A minibinder for the β-sheet face of ribosomal protein bS6

A single tryptophan lies on the β-sheet of small ribosomal subunit protein bS6 from Synechocystis, in a hydrophobic surface bordered by charged side chains. An 80-residue minibinder meets this surface mainly through its third helix and the preceding loop. The structures described here are computed, and every change in binding is a prediction rather than a measurement.

Target sequence: MLVNSYELMVILRPDLNEERVSQEVTKYQEFLTNNAAEEVSVKVWGKRRLAYQIRRFNDGIYVLFNFNGEGQQIALIERDMRLNDNVMRFLSIKLTPEKPEKEKKAKAVAVEA

Starting binder: SESYEEAKERLLKLAEEVEKTRDKELLKKFKKEFRRFILKEFSERGLEVPNIDMSNYSIEDVIDFFFTVLDYLALRAARQ

Co-folded model of the target and the binder:
Amino acid sequence: MLVNSYELMVILRPDLNEERVSQEVTKYQEFLTNNAAEEVSVKVWGKRRLAYQIRRFNDGIYVLFNFNGEGQQIALIERDMRLNDNVMRFLSIKLTPEKPEKEKKAKAVAVEA
Amino acid sequence: SESYEEAKERLLKLAEEVEKTRDKELLKKFKKEFRRFILKEFSERGLEVPNIDMSNYSIEDVIDFFFTVLDYLALRAARQ
Repeated sequence: MLVNSYELMVILRPDLNEERVSQEVTKYQEFLTNNAAEEVSVKVWGKRRLAYQIRRFNDGIYVLFNFNGEGQQIALIERDMRLNDNVMRFLSIKLTPEKPEKEKKAKAVAVEA
Repeated sequence: SESYEEAKERLLKLAEEVEKTRDKELLKKFKKEFRRFILKEFSERGLEVPNIDMSNYSIEDVIDFFFTVLDYLALRAARQ
């Protein structure tokens, strides 16, 4: 019923070339779309230093997905990522619905009243 | 009253001690304080708190989760 906003950070192995990174990004973007996610956006931040080094690597390729949905996508995509050797870390965060902030609330009140 | 940077540094030191000593009581203390950190920092940023049930996590899993959270918060800050 209520649509939520989600943010999914994915950290890929830093030794992937651009083509493999693009394939992984496209894979998960399509995964989200195929599982009823809406307004899917992706930002590839590129290679960044890890906040704390994973034993094998000091860097990772950071990808950030944002999407709207009811949440059924989260368990599915996380299960797939857990099995994907190219994904080192991931974190899914549900964004608190700050019901279109004050600006949107104020707008709605003015129009309706 | 503790700033994000102060809390982060404190937890980093505590994580190092947990890793070095493998002390179960210190791990319990770290989990408790890390949970408080997540609740505070995510709430302040308009984020829902992720599932933070670490009861069955190994030391390695807890520390990995801690650094994943730090990675996320750092990335989110750089976004702005």

Each binder mutant is compared with the parent sequence, meaning the best design so far.

The first mutant combines E19W, at a helix 1 glutamate that grazes target Y52, with R79M, at a helix 3 arginine that pairs with target E7 and rests on W45 and L64. Predicted affinity is essentially unchanged, and the parent stays. W19 finds no steady partner, while M79 keeps the hydrophobic contacts without the salt bridge.

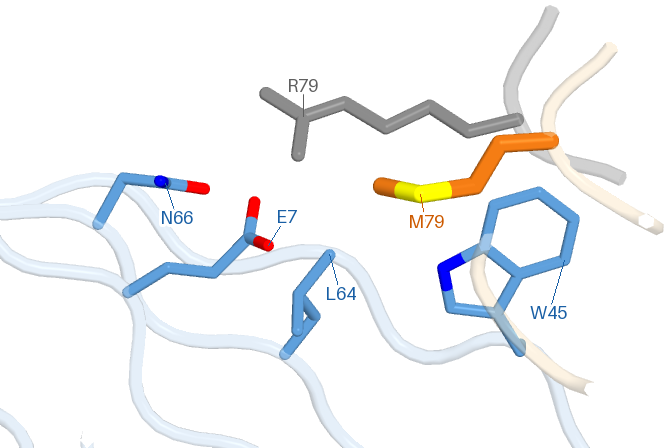
R79M, with the old side chain in gray, the new one in orange, and target E7, W45 and L64 in blue. These views use one predicted model apiece and draw its polar contacts as dashes; a bond that most other predictions lack is treated as absent in the text.

F65L and T68D alter helix 3 residues that lie against target L91 and R89, respectively. Predicted affinity decreases sharply. No reliable bound pose emerges, so the loss cannot be traced to either contact.

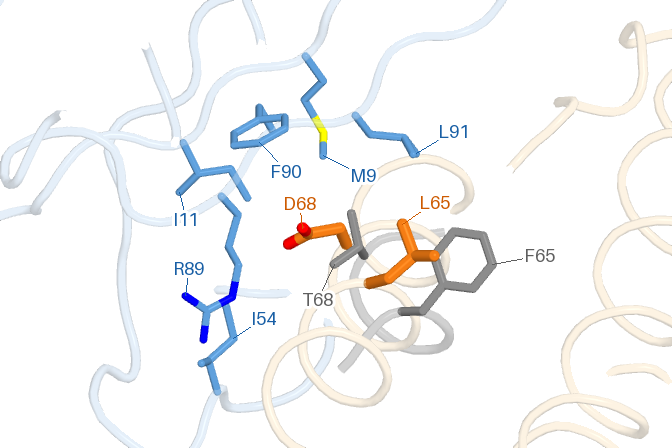
F65L and T68D near target R89, F90 and L91.

In the binder loop, G46S replaces a glycine hydrogen-bonded through its backbone to target T96, and E48Q a glutamate that bonds with T96 and makes both a backbone hydrogen bond and a salt bridge with target K94. Predicted affinity holds level, and neither is kept. Residue 48 loses its salt bridge and T96 bond, but both backbone-to-backbone bonds survive and may matter more.

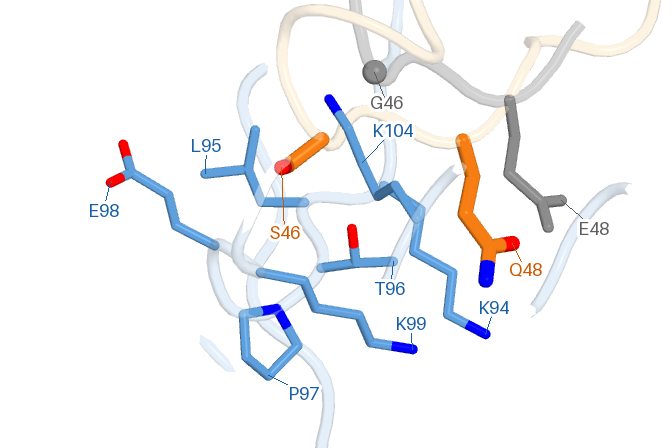
G46S and E48Q alongside target K94, L95 and T96.

Y72G removes a helix 3 tyrosine that hydrogen-bonds to target E7 and covers M9, L91 and I93. The result is a decrease in predicted affinity. The binder cannot be placed with confidence, plausibly because glycine leaves the hydrophobic patch uncovered and loosens the helix.

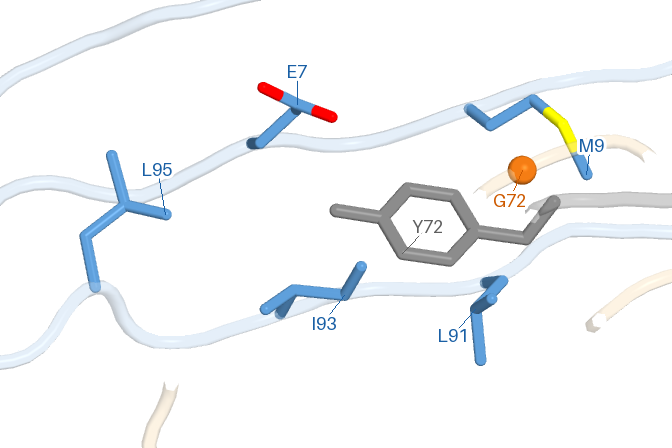
Y72G with target E7, M9, L91 and I93.

E48M changes only the loop glutamate that engages target K94 and T96. Predicted affinity scarcely moves, and the parent stands. Methionine retains the backbone bond and packing with K94, again suggesting that the salt bridge is dispensable.

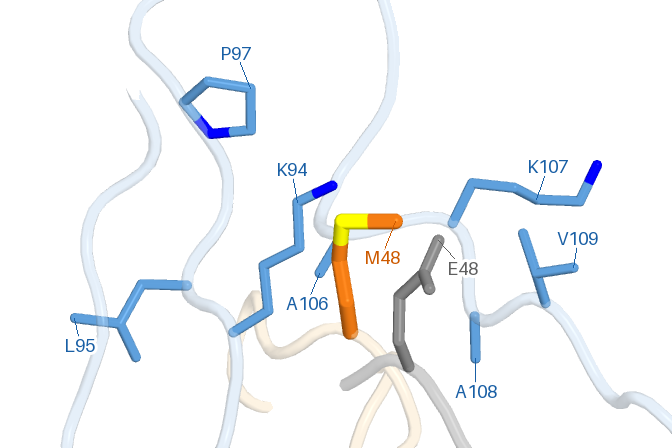
E48M near target K94, L95 and P97.

F42W enlarges a helix 2 ring that touches target I93. Predicted affinity increases, and this mutant becomes the parent sequence. Tryptophan reaches both L91 and I93 of the target. The wider hydrophobic cover probably outweighs contacts lost elsewhere, including that of binder P50 with I93.

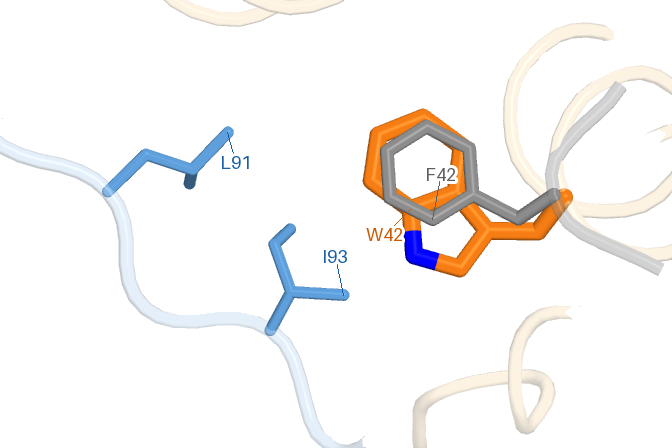
F42W beside target L91 and I93.

In helix 3, F67P replaces a ring lying on target Y52, while D71N replaces an aspartate that touches target I11, bonds to the A51 backbone and pairs with R89. Predicted affinity decreases. P67 only brushes Y52, and N71 bonds to the target backbone at A51 and Y52 without the salt bridge. Proline may distort the helix, although the two effects are not separated.

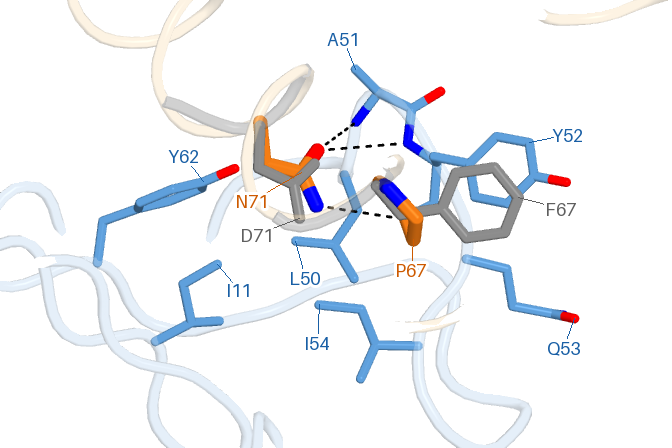
F67P and D71N facing target L50, A51 and Y52.

F67Q and Y72K exchange two binder rings, one on target Y52 and the other on E7, M9, L91 and I93. A large decrease in predicted affinity follows. There is no dependable pose to inspect, but flexible polar side chains seem poor substitutes on these largely nonpolar surfaces.

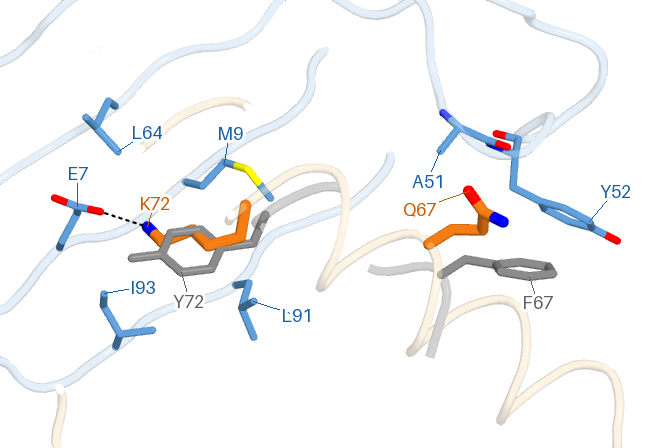
F67Q and Y72K with target E7, M9, Y52 and I93.

R79M now appears alone, removing the arginine that pairs with target E7 and leans on W45. Predicted affinity increases, and M79 joins W42 in the parent sequence. The binder shifts, with methionine against target W45 and L64, a patch that probably suits an uncharged chain. The earlier neutral result could reflect either the accompanying E19W or the absence of W42.

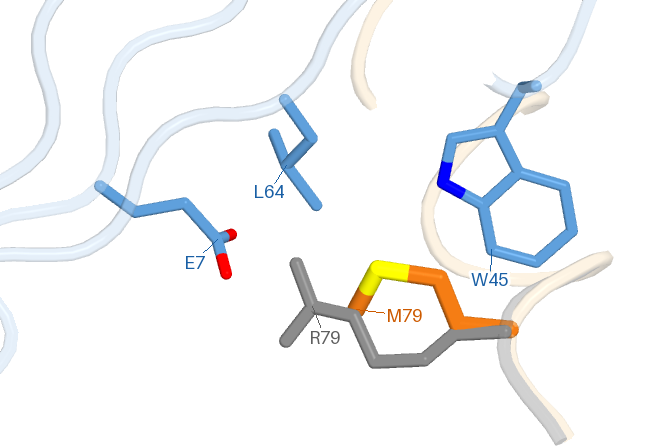
R79M near target E7, W45 and L64, with the old binder superimposed on the new pose.

D71P replaces the aspartate that now contacts target M9, I11, A51, Y62 and R89, and A74R a helix 3 alanine just within reach of target R48. Predicted affinity decreases steeply. No convincing pose is found; a proline within the helix and repulsion between the arginines are both possible causes.

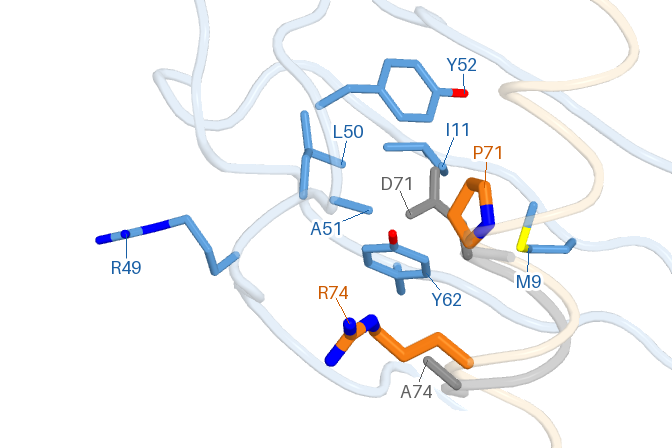
D71P and A74R near target I11, A51 and Y62.

Y57D alters a binder loop residue with no lasting target contact. Predicted affinity is about the same, so the tyrosine stays. Although the pose shifts, aspartate also remains out of steady contact.

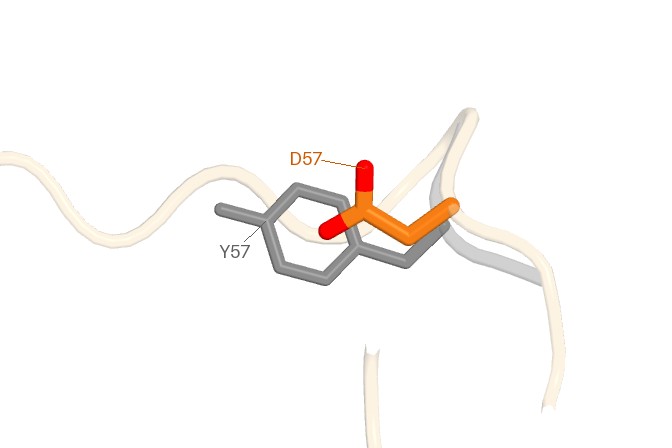
Y57D, with the old binder superimposed on the new pose and no target residue close enough to draw.

F67Y adds a hydroxyl to the ring resting on target A51 and Y52, while R76G removes a helix 3 arginine paired with target E7. Together they greatly decrease predicted affinity. In a shifted pose, Y67 still meets Y52 but G76 has no partner. The lost salt bridge and a more flexible helix are likely contributors, though F67Y may share the blame.

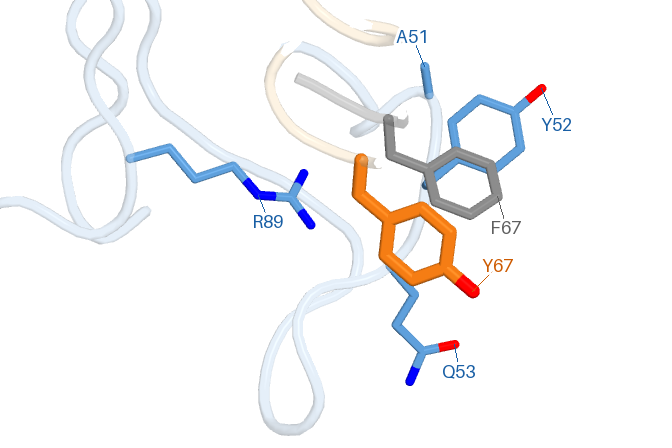
F67Y beside target A51, Y52 and Q53.

P50V changes a loop proline that currently lacks a steady contact, and D71N the aspartate touching target M9, I11, A51, Y62 and R89. Predicted affinity increases, and both enter the parent sequence. The binder repositions, setting V50 against target Y6, S92, I93 and K94 and gaining loop hydrogen bonds to T96, while N71 keeps only its bond to the A51 backbone. A better-seated loop may explain the gain, but neither mutation is tested alone.

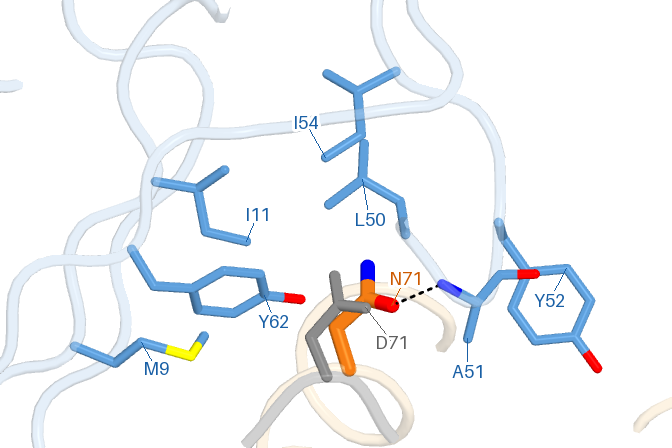
D71N with target I11, A51, Y52 and Y62.

G46N adds a side chain where the binder backbone bonds to target T96. Predicted affinity shows no appreciable change, and glycine is retained. The backbone bonds persist, and a new contact with target E98 apparently adds little.

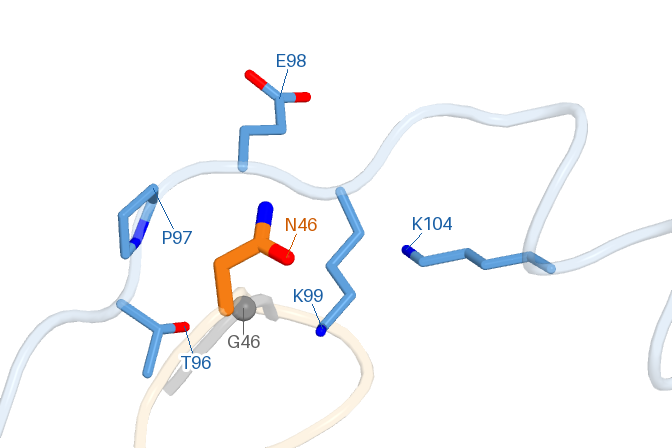
G46N alongside target T96, P97 and E98.

R76Y substitutes a ring for the arginine that pairs with target E7. The decrease in predicted affinity is large. Tyrosine makes no stable contact, which suggests, in agreement with the R76G mutant, that this charge pair is important.

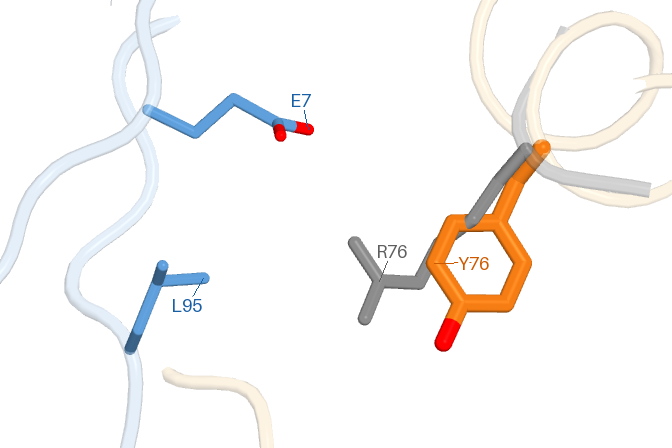
R76Y near target E7 and L95.

G46P replaces the glycine bonded to target T96, and V69A shortens a helix 3 valine at the fringe of target L91. Predicted affinity decreases markedly. A69 remains marginal, but P46 loses both T96 bonds, and binder W42 leaves L91. Proline's lack of an amide hydrogen is a plausible cause, though V69A may contribute.

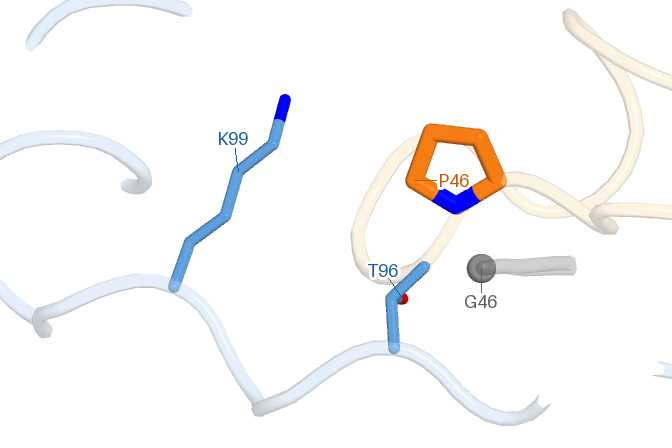
G46P beside target T96 and K99.

E48W puts a bulky ring in place of the loop glutamate that contacts target K94 and T96. Here predicted affinity decreases. Tryptophan keeps the K94 backbone bond but lies against T96 instead of K94. Since glutamine and methionine give up the charge harmlessly in an earlier parent, bulk or lost K94 packing is the likelier explanation.

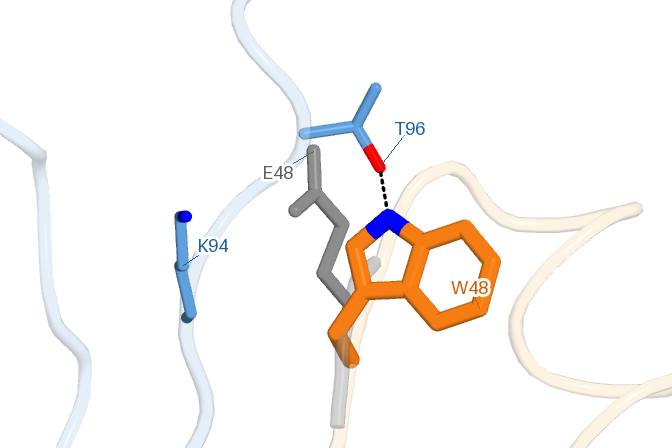
E48W with target K94 and T96.

L14E introduces a charge at a helix 1 position with no regular target contact. Predicted affinity remains much as before, and the parent is kept. The glutamate likewise stays out of the interface.

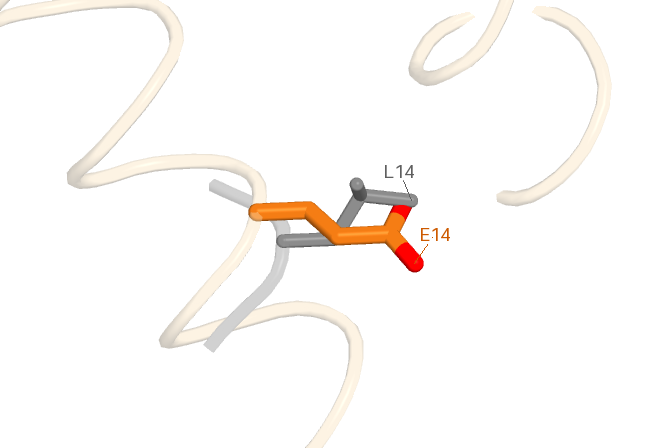
L14E, with no target residue near enough to draw.

L75Q replaces a helix 3 leucine nestled among target M9, W45, R48, Y62 and L64. Predicted affinity decreases strongly. Glutamine loses M9 and L64, and its amide is probably costly to bury in this mostly hydrophobic pocket.

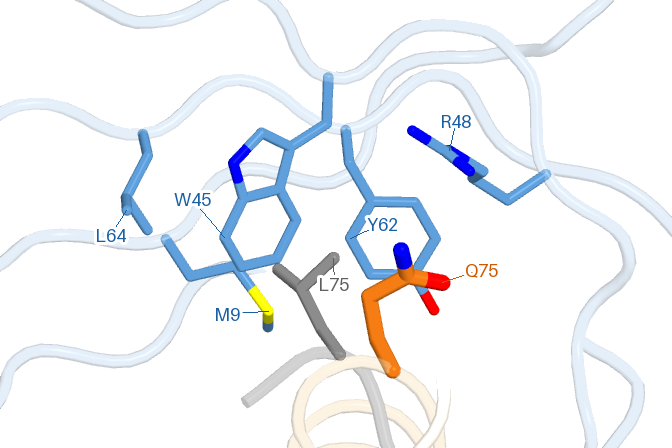
L75Q among target M9, W45, R48, Y62 and L64.

The best design carries F42W, P50V, D71N and R79M. Its predicted affinity is far above that of the starting binder, and its interface is modelled with confidence.

Final binder: SESYEEAKERLLKLAEEVEKTRDKELLKKFKKEFRRFILKEWSERGLEVVNIDMSNYSIEDVIDFFFTVLNYLALRAAMQ

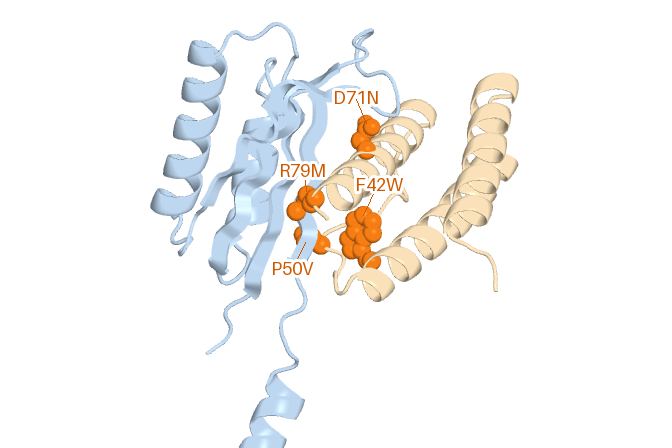
The final complex, with the target in pale blue, the binder in pale orange, and side chains that differ from the start as orange spheres.

The predictions favor a binder that covers the target's sheet with nonpolar side chains: leucine at 75 in the pocket beside target W45, methionine at 79 over W45 and L64, tyrosine at 72 across M9, L91 and I93, and tryptophan at 42 on L91 and I93. The charge with the clearest support is binder R76, which joins the Y72 hydroxyl in engaging target E7. Binder F67 and N71 hold the target loop at Y52 and A51, although neither contribution is isolated.

In the binder loop, the predictions favor backbone hydrogen bonds from positions 46 and 48 to target T96 and K94, with some freedom of side chain, and valine at 50 when accompanied by N71. They disfavor a polar residue at 75, loss of the ring at 72 or the arginine at 76, and tryptophan at 48. Proline at 46, 67 or 71 and the F65L and T68D pair also appear best avoided, on the weaker evidence of double mutants.